A methionine sits on a helix of the target, a PRD domain-containing protein from Bacillaceae, with its flexible, greasy side chain in the middle of the site. Facing it is a 72-residue helical minibinder.

Target: MVQVQERLKILLEANVITKEASKIAAEAADRLGAQAPQAPLDMLITHLATALTRLERGEELEAPPESMFKEVQQSVYLQNAMEEIRWVENRLGSILPEKEQKFLQLHYVSNFQQMGGRSL

Starting binder: SRRRRRRRIARALARLSPEERRELRNLARRFPRRLVEEFIREFVGDLGAPLRPDDAEDAEAVREFADELFRR

Computed backbone of the complex, before any changes:
Amino acid sequence: MVQVQERLKILLEANVITKEASKIAAEAADRLGAQAPQAPLDMLITHLATALTRLERGEELEAPPESMFKEVQQSVYLQNAMEEIRWVENRLGSILPEKEQKFLQLHYVSNFQQMGGRSL
Amino acid sequence: SRRRRRRRIARALARLSPEERRELRNLARRFPRRLVEEFIREFVGDLGAPLRPDDAEDAEAVREFADELFRR
Repeated sequence: MVQVQERLKILLEANVITKEASKIAAEAADRLGAQAPQAPLDMLITHLATALTRLERGEELEAPPESMFKEVQQSVYLQNAMEEIRWVENRLGSILPEKEQKFLQLHYVSNFQQMGGRSL
Repeated sequence: SRRRRRRRIARALARLSPEERRELRNLARRFPRRLVEEFIREFVGDLGAPLRPDDAEDAEAVREFADELFRR
């Protein structure tokens, strides 16, 4: 019964994320629909909201070399993940730093893989 | 203080739901260990317990957790 809205509320009340990050993250969750598996979705939305908050606060995420994400780049779901990330960037009005994009790709690919076992 | 930090990280990892642990195991089946370790670092940080990348105790905590995920 843990829902995306409750996760975001907890993070917002703890000042881990901002209101704008919470709003965008909730909209991103709605795009995936009711078929999204709960735990991968909660993990994705946590990262997205904190990533947007880091961007708003001028903070940087330390990230591994991009070669470490090779298996993510080879996923059949990468294009779906990139479509969602493009939506986030359009909604935000700016480009996400590459470090944030790589982890988002991993999160989205994982979600779509769980959903893809049921054919979207 | 080292002991307190180790317990804080262990507590953050212990708060993962059974479903979240299952998702991490799914990741461990699909992706190389070093990528999964970076995912763990990112996710623990998102839960409010940011790991220091240059801290040997933090790196050891992540490796120990990953050992359990990759044990089959």

That methionine is M43, and the binder starts with E20, E23, L24, F39 and F43 gathered around it. The site also offers the hydrophobic M68, F103 and L106, the polar H47 and T50, and charges such as R7, R54, E62 and E71. Every structure and outcome here is computed rather than measured, so each claim about binding is a prediction.

The first design makes the change E42->Q and is predicted to perform better against the target than the starting binder. The glutamate hydrogen-bonds to the target's H47 and H107. Glutamine gives up those bonds, stays against F103, and reaches L61 and the backbone of E62. A neutral amide can donate as well as accept hydrogen bonds, and may sit more comfortably beside these hydrophobic residues. The change is kept.

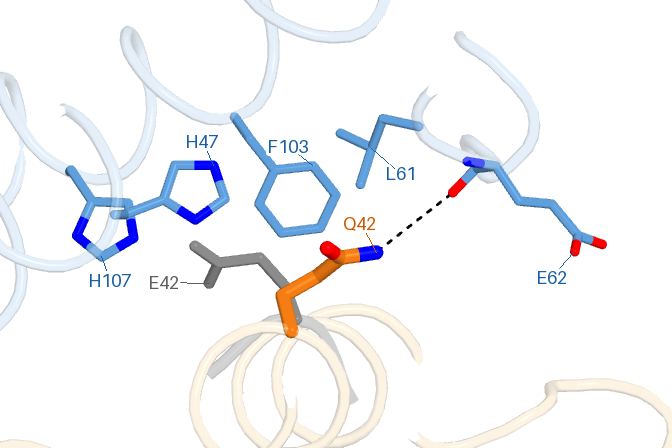
E42->Q, with the old side chain in gray, the new one in orange, and the target's H47, L61, E62, F103 and H107 in blue. Only one of the repeated predictions is pictured each time, with dashes for its possible hydrogen bonds; a bond that most other predictions lack is treated as absent in the text.

It would seem from the modelling that V44->A leaves affinity higher still. Neither valine nor alanine holds a lasting contact with the target, but the binder's nearby L47 now meets the target's R7. Alanine suits helices better than valine does, so the benefit may come through the way the binder's third helix settles. This change also carries forward.

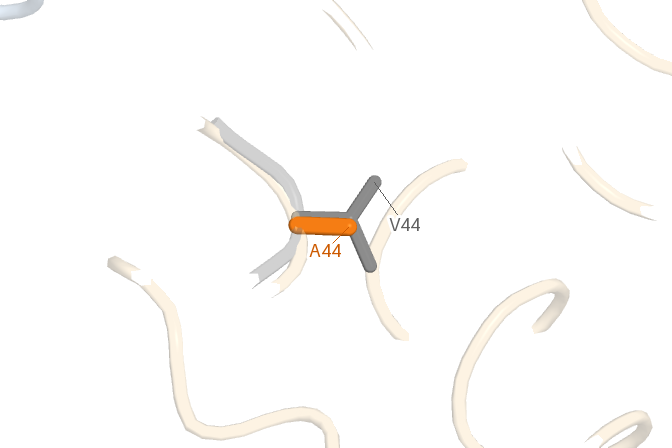
V44->A, with no target residue close enough to be drawn.

As a variant of the best design so far, L51->R is a weaker predicted binder. The leucine, in a binder loop, has no regular partner on the target, and arginine only grazes the target's L61. The new charge apparently finds nothing to pair with, and the change is dropped.

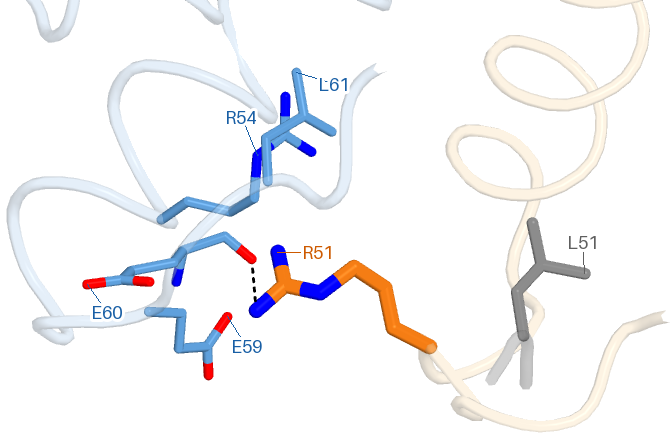
L51->R near the target's R54, E59, E60 and L61.

In our computational screen, E20->R/E38->L is predicted to weaken binding sharply. The binder's E20 had formed a salt bridge with the target's R7, while E38 lay against P64 and F103. With both replaced, the model cannot place the binder reliably. An arginine facing R7 could turn attraction into repulsion, but the two changes cannot be separated, and neither is kept.

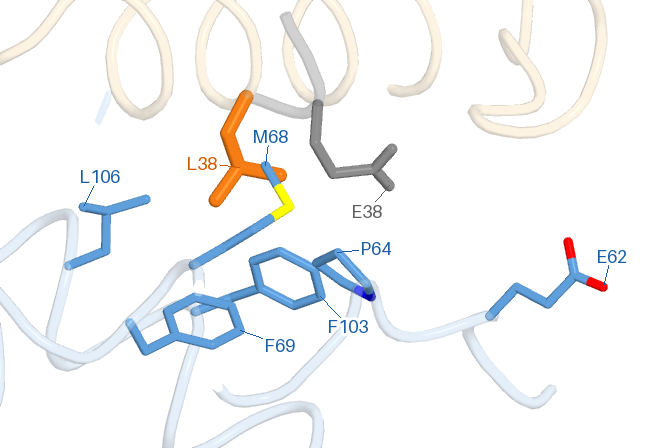
E38->L, with the target's E62, P64, M68, F69, F103 and L106.

Against the target, L35->D/L51->R is expected to outperform the best design so far. L35 had rested on the target's M68, F69 and L106. Aspartate instead meets P65 and hydrogen-bonds to S67, including its backbone, while R51 now forms a salt bridge with the target's E62.

The whole binder shifts. Its R15 gains a backbone hydrogen bond to R7, E20 reaches A39 and L27 reaches M68, while its E23, L24 and R30 lose contacts with S110, M43 and Q113, respectively. Since R51 alone was unfavorable, it seems to need this new placement, though D35 is never tested by itself. Both changes are kept.

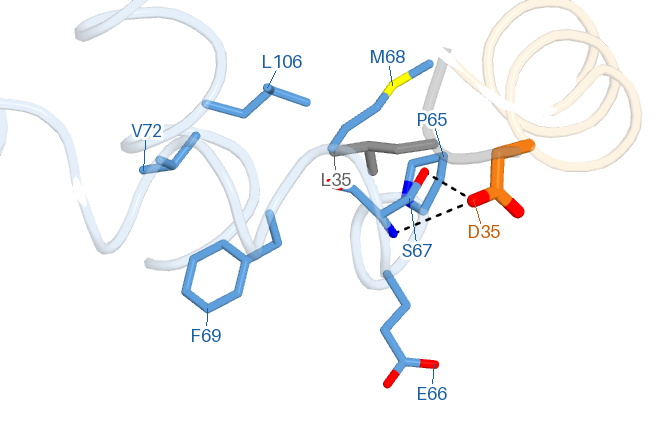
L35->D among the target's P65, S67, M68, F69 and L106.

R30->T seems to leave predicted affinity about where it was. The arginine forms a salt bridge with the target's E71, and threonine loses it without finding a replacement. Exposed salt bridges often add little, because water serves both charges well, and that may be the case here. The best design so far keeps R30.

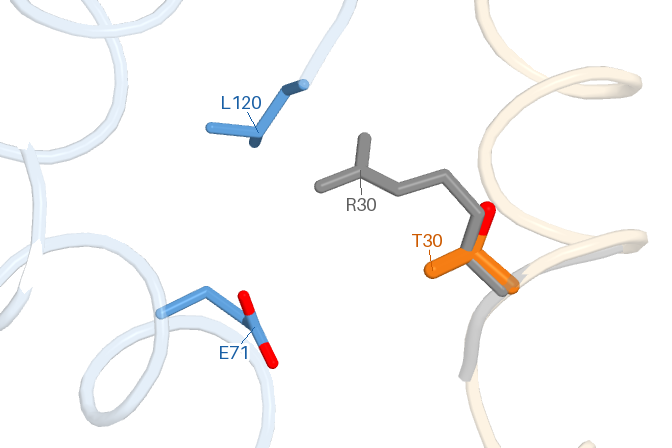
R30->T, with the target's E71 and L120.

D46->S makes a weaker binder in the model. The aspartate hydrogen-bonds to the target's H47 and T50 and pairs with R54. Serine keeps the bond to T50 and touches T46, but loses H47 and the salt bridge. A short, neutral hydroxyl probably cannot serve this polar cluster as a carboxylate does, so D46 stays.

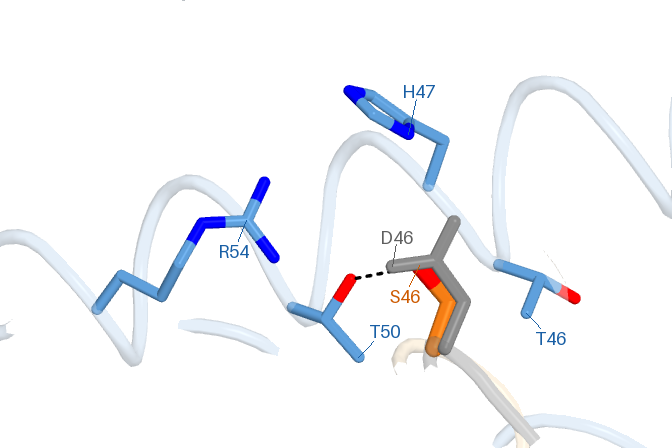
D46->S beside the target's T46, H47, T50 and R54.

The screen predicts that V36->R weakens binding greatly. Valine only brushes the target's M68, yet with arginine there is no trustworthy placement of the binder. So light a contact does not explain the loss, though a long, charged side chain may crowd the interface or disturb the binder's own core. The change is discarded.

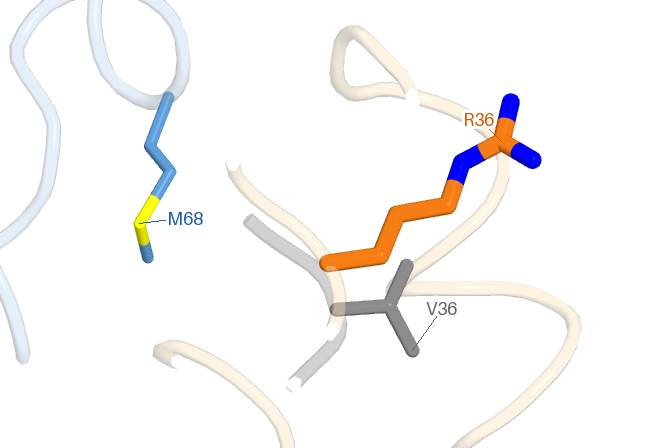
V36->R next to the target's M68.

The F31->M variant is predicted to perform far worse than the best design so far. The phenylalanine, in a binder loop, lies across the target's S67, M68 and E71, whereas methionine reaches only M68. The binder's L27 also loses M68, and D35 loses its bond to the S67 backbone. A broad, rigid ring seems to steady this region in a way a flexible chain cannot, and it is retained.

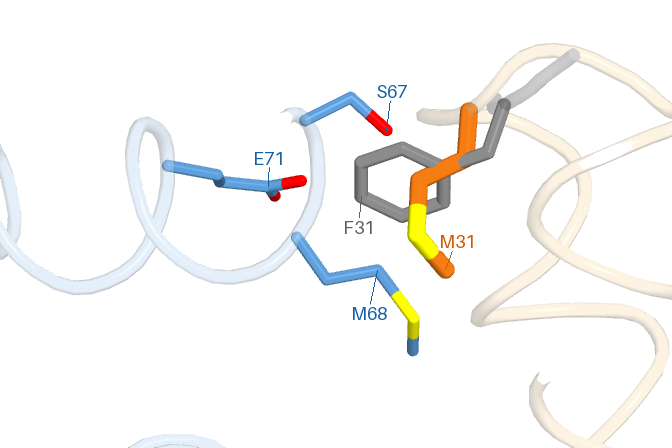
F31->M against the target's S67, M68 and E71.

Modelled affinity comes out lower with E23->T/R30->H. The binder's E23 touches the target's P40 and M43 and hydrogen-bonds to Q114, and the shorter threonine keeps only M43. Histidine loses the salt bridge to E71, and farther away the binder's R41 replaces R51 as the partner of E62. Because R30->T cost nothing evident, position 23 is the likelier cause, but it is not isolated. Neither change is adopted.

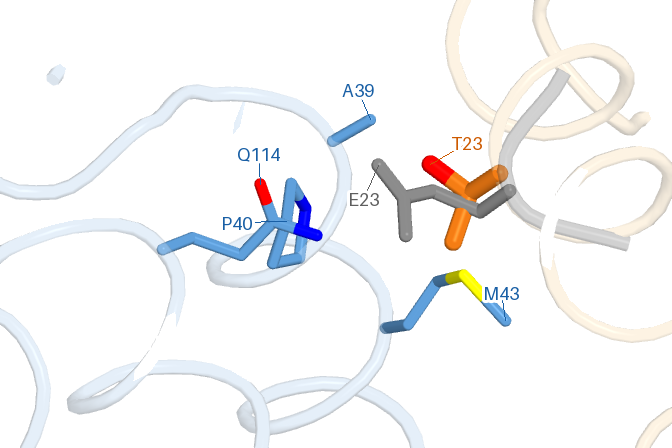
E23->T, with the target's A39, P40, M43 and Q114.

Compared with the best design so far, R15->A is expected to be a weaker binder. The backbone hydrogen bond between the binder's R15 and the target's R7 disappears, and the target's E62 again trades R51 for R41. Alanine has the same backbone atoms, so the arginine side chain may help indirectly, by positioning this stretch of the first helix. R15 remains.

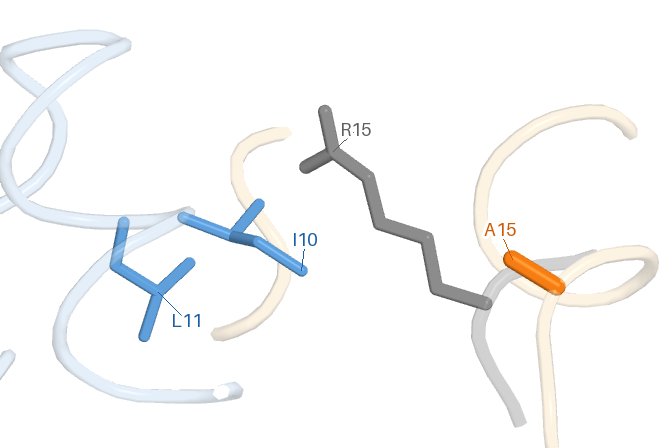
R15->A near the target's I10 and L11.

In the screen, L47->K is predicted to weaken binding by a wide margin. The leucine makes only light contact with the target's R7, L11 and T46. Lysine brings a positive charge close to R7, while the binder's R15 loses its bond there and E20 slips off A39 and M43. Repulsion may contribute, along with the loss of a hydrophobic side chain, and the change is rejected.

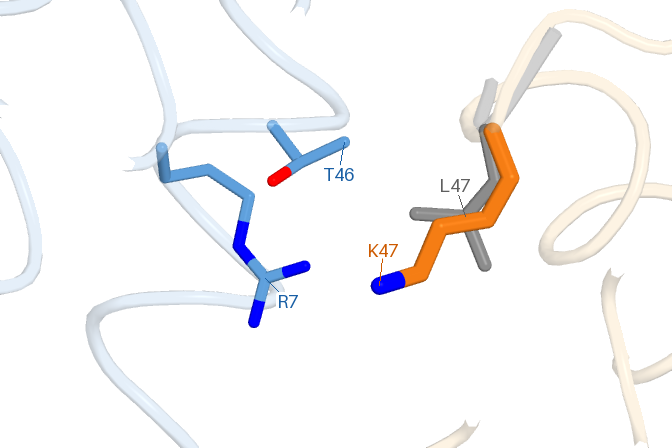
L47->K beside the target's R7 and T46.

Against the target, E20->I is computed to do worse than the best design so far. Isoleucine keeps contact with the target's A39 and M43 and removes a like-charge encounter with D42, but it gives up the salt bridge to R7. The binder's R15 loses its bond to R7 too. The attraction to R7 appears to outweigh the awkward acidic neighbor, so E20 stays.

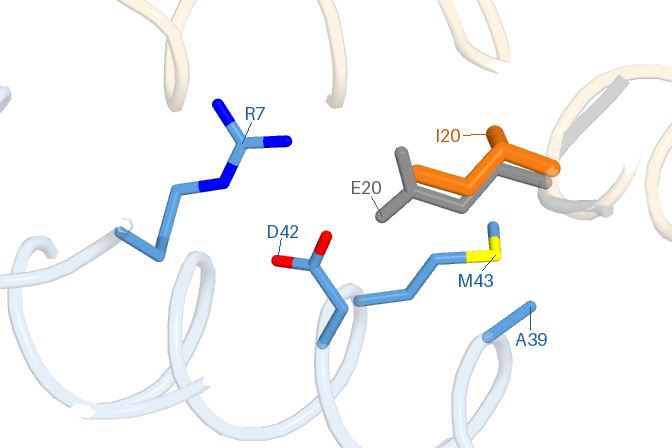
E20->I among the target's R7, A39, D42 and M43.

D46->Y appears to leave predicted affinity much lower. Tyrosine still touches the target's H47 and T50 and hydrogen-bonds to H47, but the T50 bond and the R54 salt bridge are gone. The binder's R15 and L27 lose their contacts as well. Like serine, tyrosine lacks the charge, and its bulk may explain the larger loss. It is not kept.

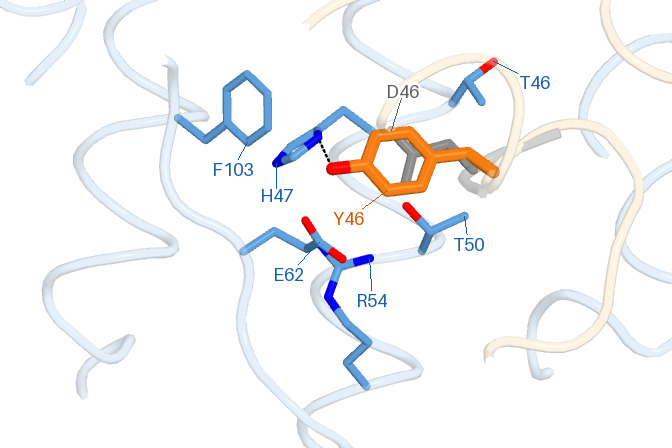
D46->Y, with the target's T46, H47, T50, R54, E62 and F103.

L47->A yields a far weaker predicted binder than the best design so far. Alanine loses leucine's glancing contacts, and the binder's R15, L27 and D35 all lose interactions with the target. No charge is added this time, so repulsion cannot be the whole story at position 47. Leucine's hydrophobic bulk probably supports the binder's shape or seating, and it stays.

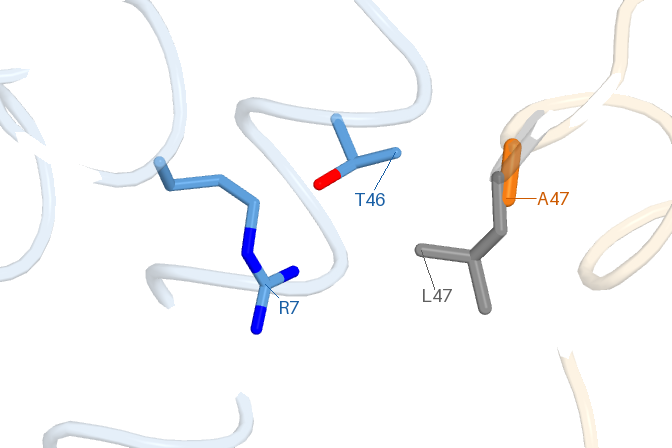
L47->A near the target's R7 and T46.

The screen predicts a steep drop in binding for P32->A/F39->A. The binder's P32 only skims the target's S67, but F39 nestles among M43, P65, M68, F103, L106 and H107. Alanine at 39 retains just M68, and alanine at 32 holds no contact. Emptying that largely hydrophobic pocket is the natural suspect, though losing proline could also loosen the binder's loop. Both changes are dropped.

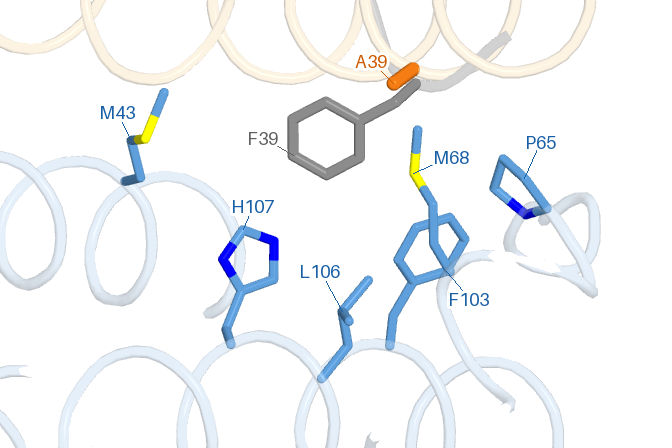
F39->A among the target's M43, P65, M68, F103, L106 and H107.

The L27->F/D46->E variant is expected to perform worse than the best design so far. Phenylalanine touches the target's M68 as leucine did, and glutamate preserves aspartate's interactions with H47, T50 and R54. The contacts do not explain the result. Either larger side chain might fit less easily, and neither is carried forward.

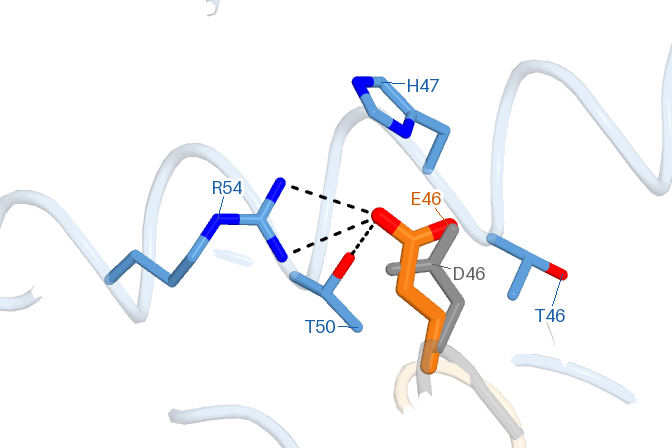
D46->E beside the target's T46, H47, T50 and R54.

It would seem that E19->Y/P32->L leaves modelled affinity lower. Position 19 swaps a faint contact with the target's A39 for one with Q3, and leucine loses proline's light touch on S67. The binder's L27 loses M68, and D35 loses the S67 backbone. That bond also vanished with P32->A/F39->A, hinting that proline shapes the loop, though it is never changed alone. The pair is set aside.

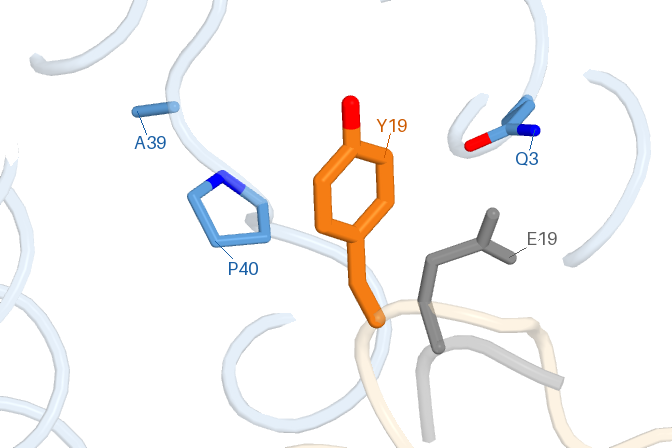
E19->Y near the target's Q3, A39 and P40.

The best design overall carries L35->D/E42->Q/V44->A/L51->R. It is predicted to bind far better than the start, with a confidently modelled interface.

Final binder: SRRRRRRRIARALARLSPEERRELRNLARRFPRRDVEEFIRQFAGDLGAPRRPDDAEDAEAVREFADELFRR

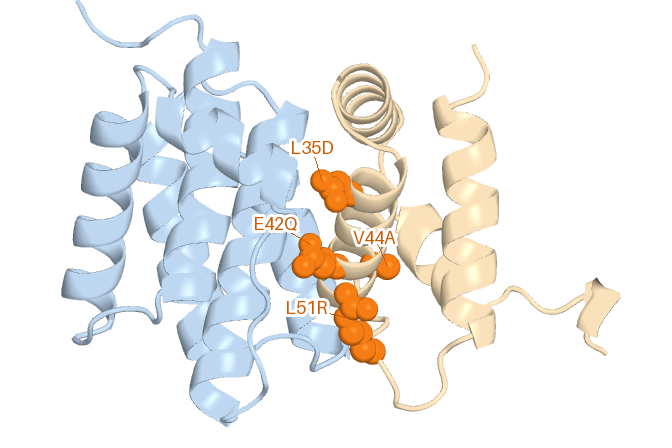
The final complex, with the target in pale blue, the binder in pale orange, and the side chains that differ from the start as orange spheres.

For this target, the predictions favor an aromatic center with well-placed polar groups around it. The binder's F39 fills the pocket between the target's M43, M68, F103 and L106, with F43 alongside on M43 and T46, and F31 covering the S67 to E71 stretch. Acidic side chains are favored at binder position 20, facing R7, and at 46, where aspartate serves H47, T50 and R54. Neutral glutamine suits position 42, and D35 and R51 are favored as a pair, engaging the target's S67 and E62.

The predictions also favor keeping the binder's V36, A44, L47 and R15, despite their modest or absent contacts, and probably E23 and P32, while the R30 salt bridge looks dispensable. They argue against removing the acids at 20 and 46, replacing the ring at 31 or probably 39, shrinking L47, or putting a positive charge at 36 or 47.